# Reading a minibinder's interface with dynein light chain

An isoleucine projects from a strand in the middle of this site, offering a greasy surface beside backbone groups that can pair with another strand. It belongs to the target, dynein light chain from Hymenolepis diminuta.

Target sequence: MFRYSRSQQQEQTFSPEERLEVLSTKMSRNMEQDALDVASRALQRSREPREIAQYIKKEFDEKYEPNWHCIVGNHFGSYVTHIENNFIYFSQGRTAILLFKTS

The starting minibinder, 79 residues long: MLKKIKEATLDFDGDKPSGLYIKYEDGSEQYIALSDKFHEFKDGDKTLSLEQDPEDPNIYYFIVRDEEGNILQKVKFRK

The predicted pose of the binder on its target:
């Protein structure tokens, strides 16, 4: 019945590398969604790790109180954290992001 | 094996550290956006910390320690 019809050159889908994938988190569902939204805005504004990390950290400090930290890198080879609460570890393509709060 | 740091830069906002850039010898890199109360955090069996020199407020150290507290890497910054 359907045609799939049009041409494929007109694609409105994002590539898999543009999607944020949550790898691990201990946050409320609302805070997790905020983190993904803020990260999406940061990644649309810049590709520089410094700018991405500072944007996300500052937005969360403002909304959820200090002290937040944000780590952005292109490969987290041996990096592991033992954060019990208020963290999210997620990625877009090869860009990995860890956002977490300390007491 | 501990990733060896090739290059690092400490950014400041006024008198306070605001971010830490690290590039490793394997070509990977990361940036840490810091709060005023960043003291240390664990990364696997290692502890990472940023410490101000007790005698010179313009000097900071980024230090990687093992589980026993031995220093594995230490990078000096001057404001």
């Amino acid at each position: 019945m359907f045609r799939y019809s049009r041409s494929q050159q007109q694609e409105q889908t994002f590539s898999p590398e543009e999607r944020l994938e949550v790898l691990s988190t201990k946050m409320s569902r609302n805070m997790e969604q905020d983190a993904l939204d803020v990260a999406s805005r940061a990644l649309q504004r810049s590709r520089e790790p410094r700018e991405i990390a500072q944007y996300i950290k500052k937005e969360f400090d403002e909304k959820y109180e200090p002290n937040w930290h944000c780590i952005v890198g292109n490969h987290f080879g041996s990096y592991v954290t033992h954060i019990e609460n208020n963290f999210i570890y997620f990625s877009q393509g090869r860009t990995a992001i860890l956002l977490f709060k300390t007491s | 094996m501990l990733k060896k740091i090739k290059e690092a830069t400490l950014d400041f906002d006024g008198d306070k550290p605001s971010g830490l850039y690290i590039k490793y010898e394997d070509g990977s890199e990361q940036y840490i956006a810091l709060s005023d109360k960043f003291h240390e955090f664990k990364d696997g069996d290692k502890t990472l910390s940023l410490e101000q020199d007790p005698e010179d407020p313009n000097i900071y150290y980024f230090i990687v320690r093992d589980e026993e507290g031995n220093i594995l890497q230490k990078v000096k910054f001057r404001k």

All structures here are predicted, and every verdict on binding is computed from them rather than measured.

The binder's third strand pairs with the target: Glu29, Tyr31 and Ala33 make backbone hydrogen bonds with target Asn74, Val72 and Cys70, respectively. Binder Gln30, Ile32 and Phe41 gather around that isoleucine, Ile71. Every mutation is in the binder, and each mutant is built on the best design so far, called the baseline.

## Mutant 1

If Gln30 to Pro, Tyr31 to Leu, Ile32 to Val and Ala33 to Gly were made, would binding suffer?

Yes, predicted binding suffers badly. The original residues cover target Ile71 and the neighbouring helix, whereas the mutant cannot be placed reliably. Proline and glycine both tend to destabilize strands, so backbone pairing may be failing, though no single mutation can be blamed.

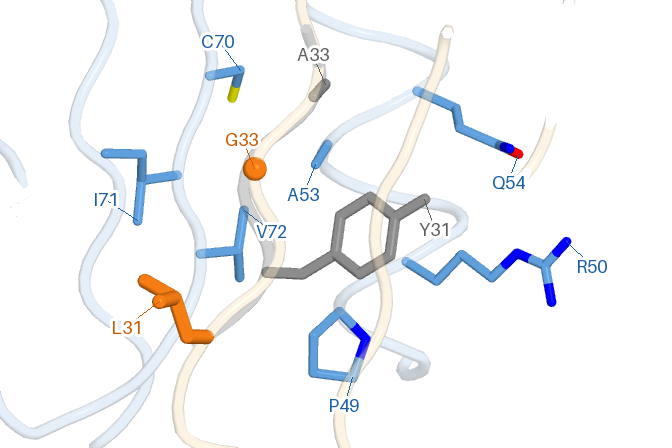
Tyr31 to Leu and Ala33 to Gly near target Pro49, Gln54 and Cys70, with old side chains gray, new ones orange and target residues blue. Dashes in these pictures mark polar contacts in a single prediction; only those that persist from model to model count as bonds in the text.

## Mutant 2

Where does the mutant with Tyr31 to Met and Leu34 to Arg land relative to the baseline?

Far below it, with no dependable binding mode predicted. Methionine removes the ring lying against target Pro49, Arg50 and Gln54, while arginine brings positive charge to a position near target Lys57. Either could plausibly hurt.

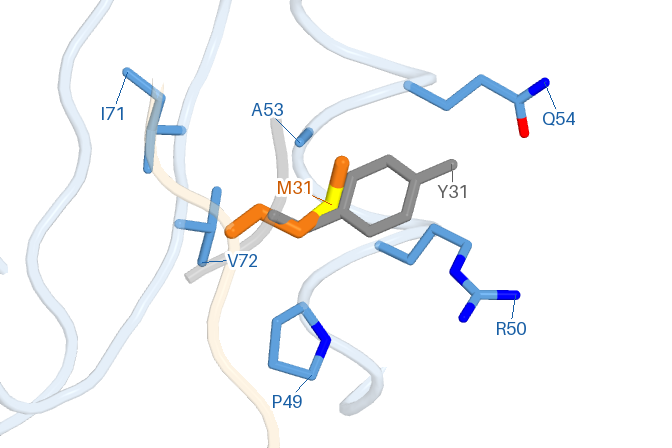
Tyr31 to Met beside target Pro49, Arg50 and Gln54.

## Mutant 3

Would you keep or drop the mutant with Asp11 to Ser, Leu34 to Trp, Lys37 to Arg and Asp43 to Asn?

Drop it; modelled binding falls sharply. The salt bridge from binder position 11 to target Arg50 disappears, as does the hydrogen bond from position 43 to target Val80. The new tryptophan rests on target His69, but binder Phe38 loses its packing there, suggesting a trade with little gain.

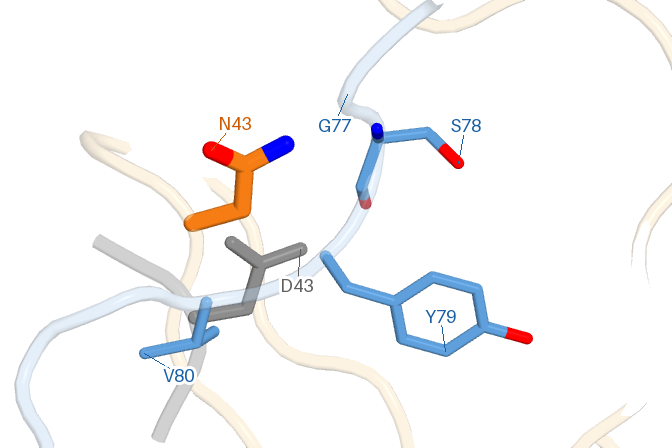
Asp43 to Asn beside target Ser78, Tyr79 and Val80.

## Mutant 4

Does combining Leu34 to Met with Val64 to Ile strengthen or weaken the complex?

It strengthens the predicted complex, and both mutations enter the baseline. The local contacts explain little: methionine grazes target Lys57 and His69 as leucine does, plus target Trp68, and binder position 64 has no lasting contact either way. Elsewhere, binder Ser35 gains a hydrogen bond to target Lys57 and binder Glu29 meets target Pro49, while some other contacts lapse. The binder may be settling differently.

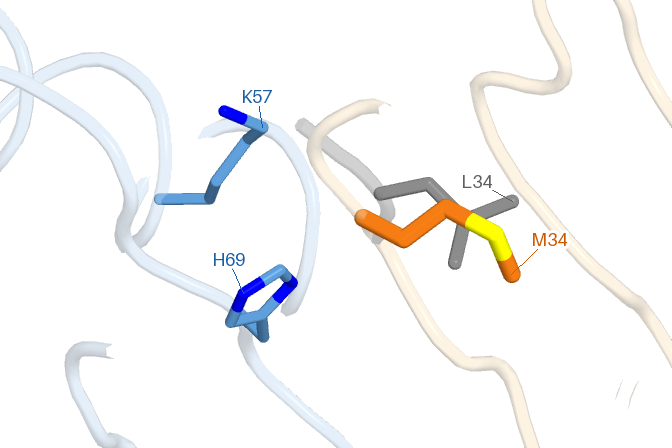
Leu34 to Met near target Lys57 and His69.

## Mutant 5

Could Tyr31 to Trp with Ser35 to Trp weaken the interaction?

Yes, it is expected to weaken greatly, and no trustworthy complex emerges. In the baseline, binder Tyr31 hydrogen-bonds to target Gln54, and binder Ser35 to target Lys57 and the backbone of target Trp68. Tryptophan may fit poorly at either spot.

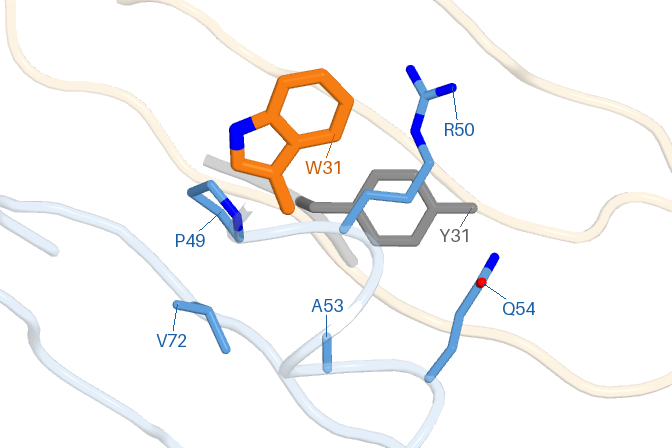
Tyr31 to Trp beside target Pro49, Arg50 and Gln54.

## Mutant 6

If Tyr31 to Glu and Ser35 to Glu were made, would binding suffer?

Yes, heavily in the prediction, which leaves the binder's position uncertain. Target Arg50 and Lys57 look like natural partners for glutamate, but any attraction apparently cannot replace the tyrosine's packing, the serine's close hydrogen bonds, or both.

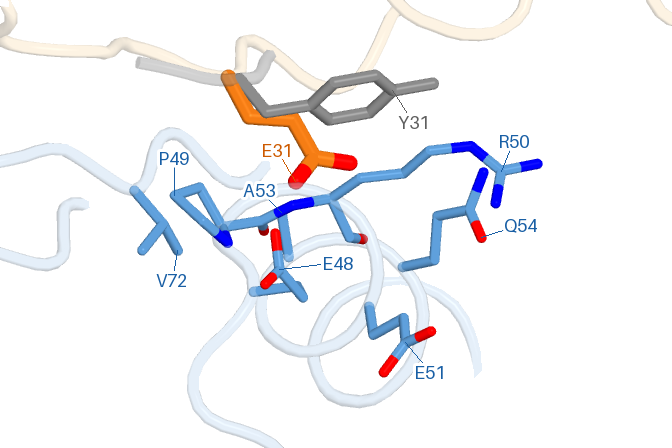
Tyr31 to Glu, overlaid on the earlier design's pose, near target Glu48, Arg50 and Gln54.

## Mutant 7

Where does the mutant with Asp11 to Glu, Ser28 to Thr, Glu29 to Arg and Phe38 to Gln land against the baseline?

Far below it in predicted binding. Binder Glu11 keeps the salt bridge to target Arg50, Thr28 meets target Asn74, and Arg29 adds a salt bridge to target Glu48. However, binder Gln38 gives up the phenylalanine's packing against target His69 and Phe100. That loss may outweigh the gains, although it is not tested alone.

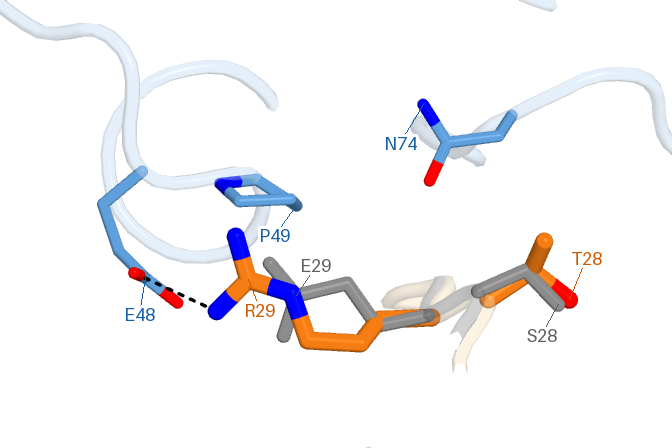
Glu29 to Arg and Ser28 to Thr with target Glu48, Pro49 and Asn74.

## Mutant 8

Would you keep or drop the mutant with Gln30 to Lys, Met34 to Ile, Glu51 to Val and Glu55 to Lys?

Drop it; computed binding is much poorer, with no settled placement. Neither glutamate steadily touches the target in the baseline, while binder Gln30 brushes target Ile71 and Phe76. A charged lysine beside those nonpolar groups is one possible cause.

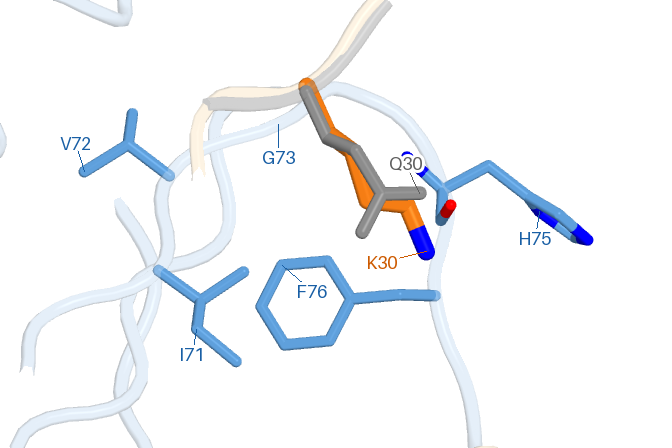
Gln30 to Lys, overlaid on the earlier design's pose, near target Ile71 and Phe76.

## Mutant 9

Does pairing Tyr31 to Leu with Phe41 to Met strengthen or weaken the complex?

It weakens the modelled complex so much that no reliable arrangement remains. Two rings are removed, one from target Pro49 and Arg50 and one from target Ile71. Both replacements are hydrophobic, which suggests that greasiness alone is insufficient in at least one place.

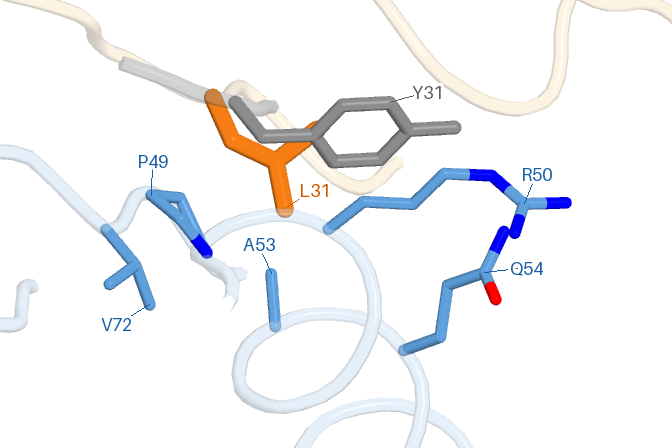
Tyr31 to Leu, overlaid on the earlier design's pose, near target Pro49, Arg50 and Gln54.

## Mutant 10

Could Asp11 to Glu with Gln30 to Met weaken the interaction?

Unlikely; it is predicted to strengthen, and both mutations join the baseline. Binder Glu11 preserves the salt bridge to target Arg50, and Met30 sits against target Ile71, which glutamine only skims. The better nonpolar match is a likely explanation, though the longer acid may contribute.

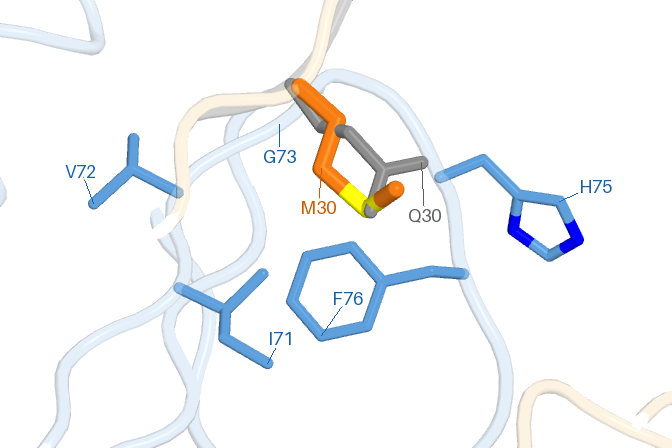
Gln30 to Met beside target Ile71 and Phe76.

## Mutant 11

If Asp15 to Asn, Asp36 to Glu, Leu48 to Asn and Glu55 to Lys were made, would binding suffer?

No, predicted binding improves, and all four are carried forward. The contacts do not explain why: binder Asp36 lightly touches target Asn67, and none of the replacements engages the target consistently.

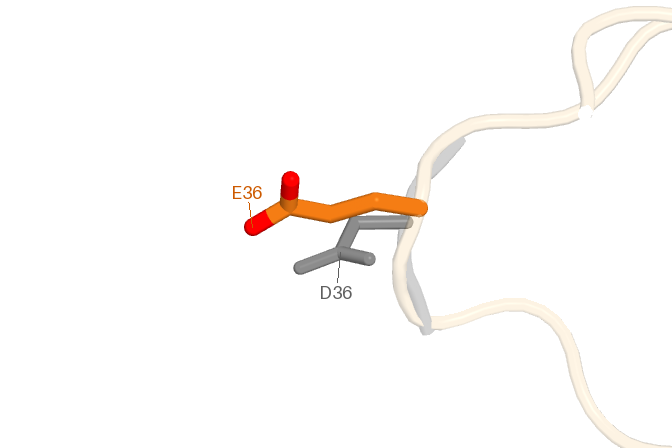
Asp36 to Glu, with no target residue near enough to draw.

## Mutant 12

Where does the mutant with Met30 to Gln and Met34 to Leu land relative to the baseline?

Below it in the prediction, so both methionines stay. Binder Gln30 swaps packing against target Ile71 for a hydrogen bond to target Tyr79, while position 34 keeps the same faint contacts. The methionines therefore help as a pair, and the contacts point tentatively to position 30.

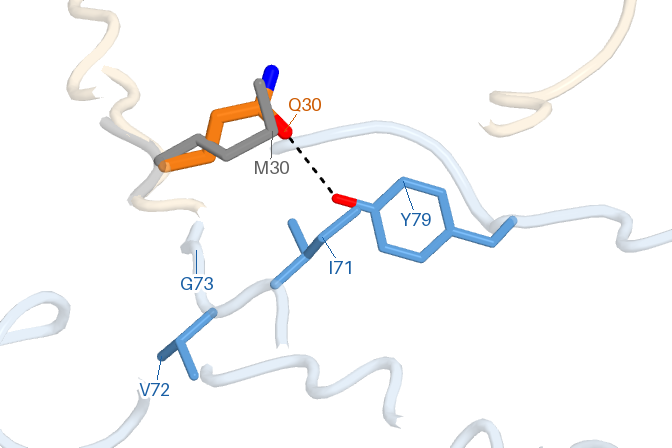
Met30 to Gln with target Ile71 and Tyr79.

## Mutant 13

Would you keep or drop the mutant with Tyr31 to Val, Glu40 to Lys, Phe41 to Tyr and Lys42 to Arg?

Drop it; binding is expected to suffer. Binder Val31, a good strand former, retains the backbone pairing and still meets target Pro49 and Arg50, but loses packing with target Ala53 and the hydrogen bond to target Gln54. Its shorter reach may be the cost. Meanwhile, binder Tyr41 keeps target Ile71 but exchanges target Tyr79 for Phe100, binder Arg42 reaches target His82, and position 40 remains marginal.

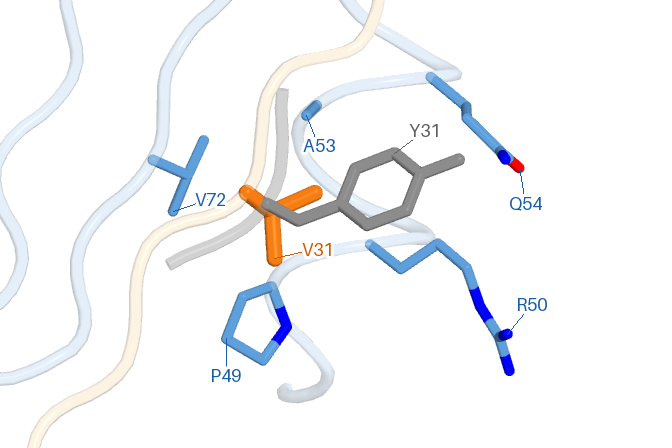
Tyr31 to Val beside target Pro49, Arg50, Ala53 and Gln54.

## Mutant 14

Does combining Glu29 to Met, Ser35 to Val, Lys37 to Arg and Lys42 to Tyr strengthen or weaken the complex?

It weakens the predicted complex greatly. Binder Met29 removes a like charge near target Glu48, and Tyr42 hydrogen-bonds to target His82. The losses probably count for more: binder Val35 lacks the serine's hydrogen bonds, Arg37 leaves target Asn67, and binder Phe38 slips off target Phe100.

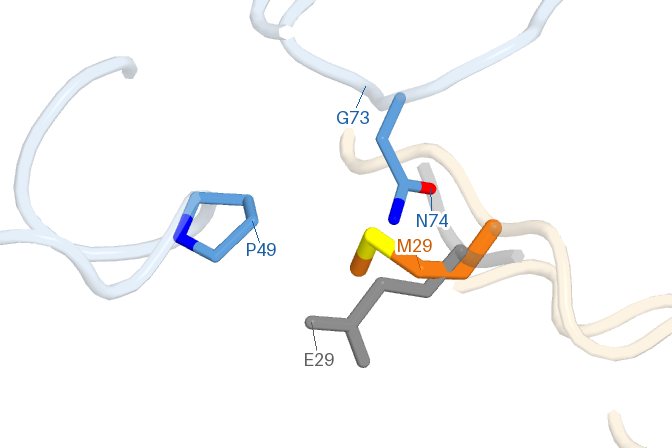
Glu29 to Met with target Pro49, Gly73 and Asn74.

## Mutant 15

Could Ala33 to Trp with Asp43 to Ile weaken the interaction?

Yes, severely according to the prediction, which finds no convincing fit. Binder Ala33 tucks against target Ala53, Gln54 and Lys57, where tryptophan probably lacks room. Isoleucine also replaces an aspartate that hydrogen-bonds to the backbone of target Gly77.

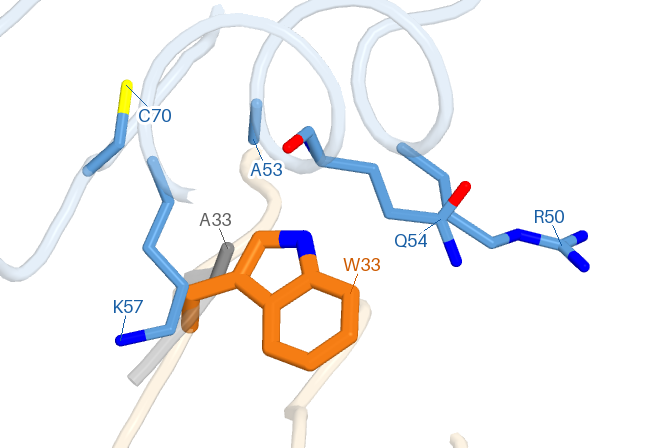
Ala33 to Trp among target Ala53, Gln54, Lys57 and Cys70.

## Mutant 16

If Ala33 to Tyr and Ser35 to Gln were made, would binding suffer?

Yes, computed binding drops steeply, and the binder has no well-defined position. A ring in the alanine's small niche could pry the strand from target Cys70, while glutamine may be too long to reproduce the serine's bonds to target Lys57 and Trp68.

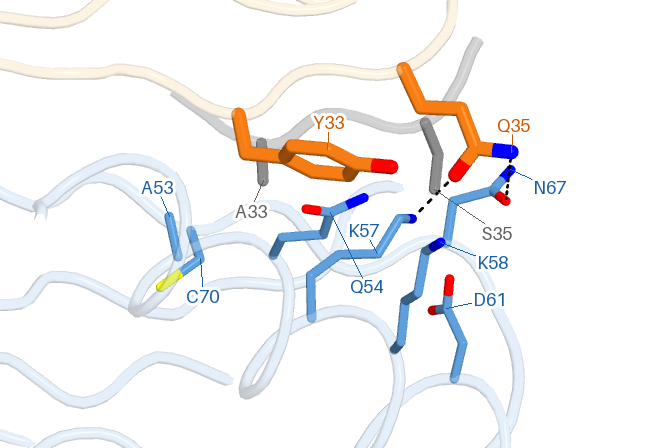
Ala33 to Tyr and Ser35 to Gln near target Ala53, Lys57, Asn67 and Cys70.

## Mutant 17

Where does the mutant with Ser35 to His and Lys37 to Tyr land against the baseline?

Far below it in modelled binding. Binder His35 gains a hydrogen bond to target Asn67 but forfeits those to target Lys57 and Trp68. Binder Tyr37 abandons the lysine's packing against target Asn67 and merely grazes target His69. Either loss could be responsible.

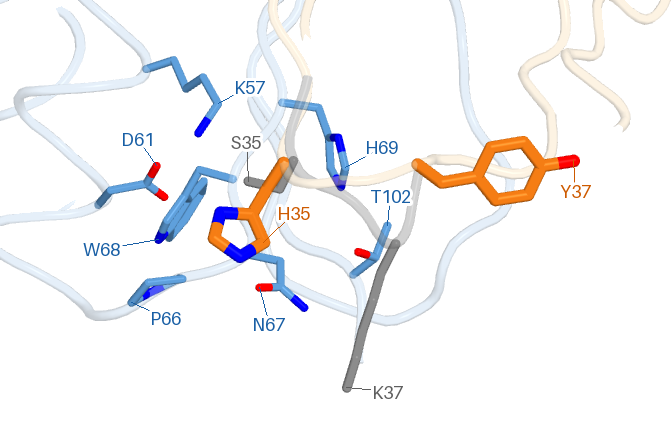
Ser35 to His and Lys37 to Tyr near target Lys57, Asn67, Trp68 and His69.

## The resulting design

Mutant 11 is the best overall, with a confidently modelled interface and far better predicted binding than the start. It carries Leu34 to Met and Val64 to Ile from mutant 4, Asp11 to Glu and Gln30 to Met from mutant 10, and its own Asp15 to Asn, Asp36 to Glu, Leu48 to Asn and Glu55 to Lys.

Final sequence: MLKKIKEATLEFDGNKPSGLYIKYEDGSEMYIAMSEKFHEFKDGDKTNSLEQDPKDPNIYYFIIRDEEGNILQKVKFRK

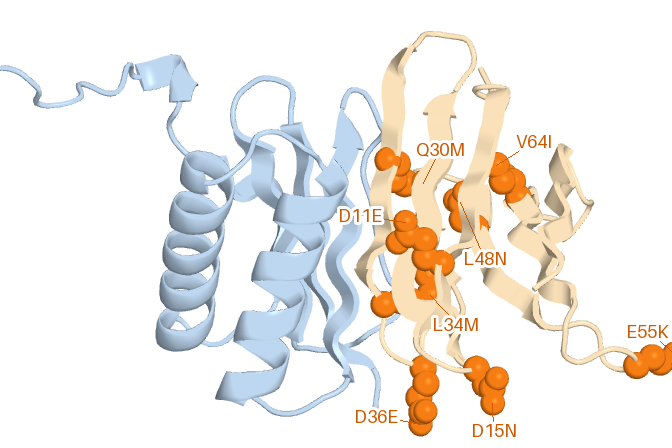
The final complex, with the target pale blue, the binder pale orange and side chains that differ from the start as orange spheres.

## What this target wants

The predictions favor a binder strand paired through positions 29, 31 and 33 with target Asn74, Val72 and Cys70. On the face toward the target's helix, they favor tyrosine at 31, which both packs and hydrogen-bonds, and a small alanine at 33. On the other face, nonpolar binder Met30 and Ile32 join Phe41 around target Ile71, with Met34 at the interface's margin.

Around this core, the favored binder has a compact, hydrogen-bonding Ser35 near target Lys57 and Trp68, a lysine at 37 against target Asn67, and an aromatic ring at 38 over target His69 and Phe100. An acid at binder position 11 pairs with target Arg50, and binder Asp43 holds the target loop around Gly77 and Tyr79.

Because the mutations come in groups, preferences at single positions remain inferences. With that caution, the predictions argue against proline or glycine in the paired strand, bulk at 33 or 35, charge at 30, and replacing binder Tyr31 or Phe38, even when the same mutant gains a salt bridge or hydrogen bond at the rim.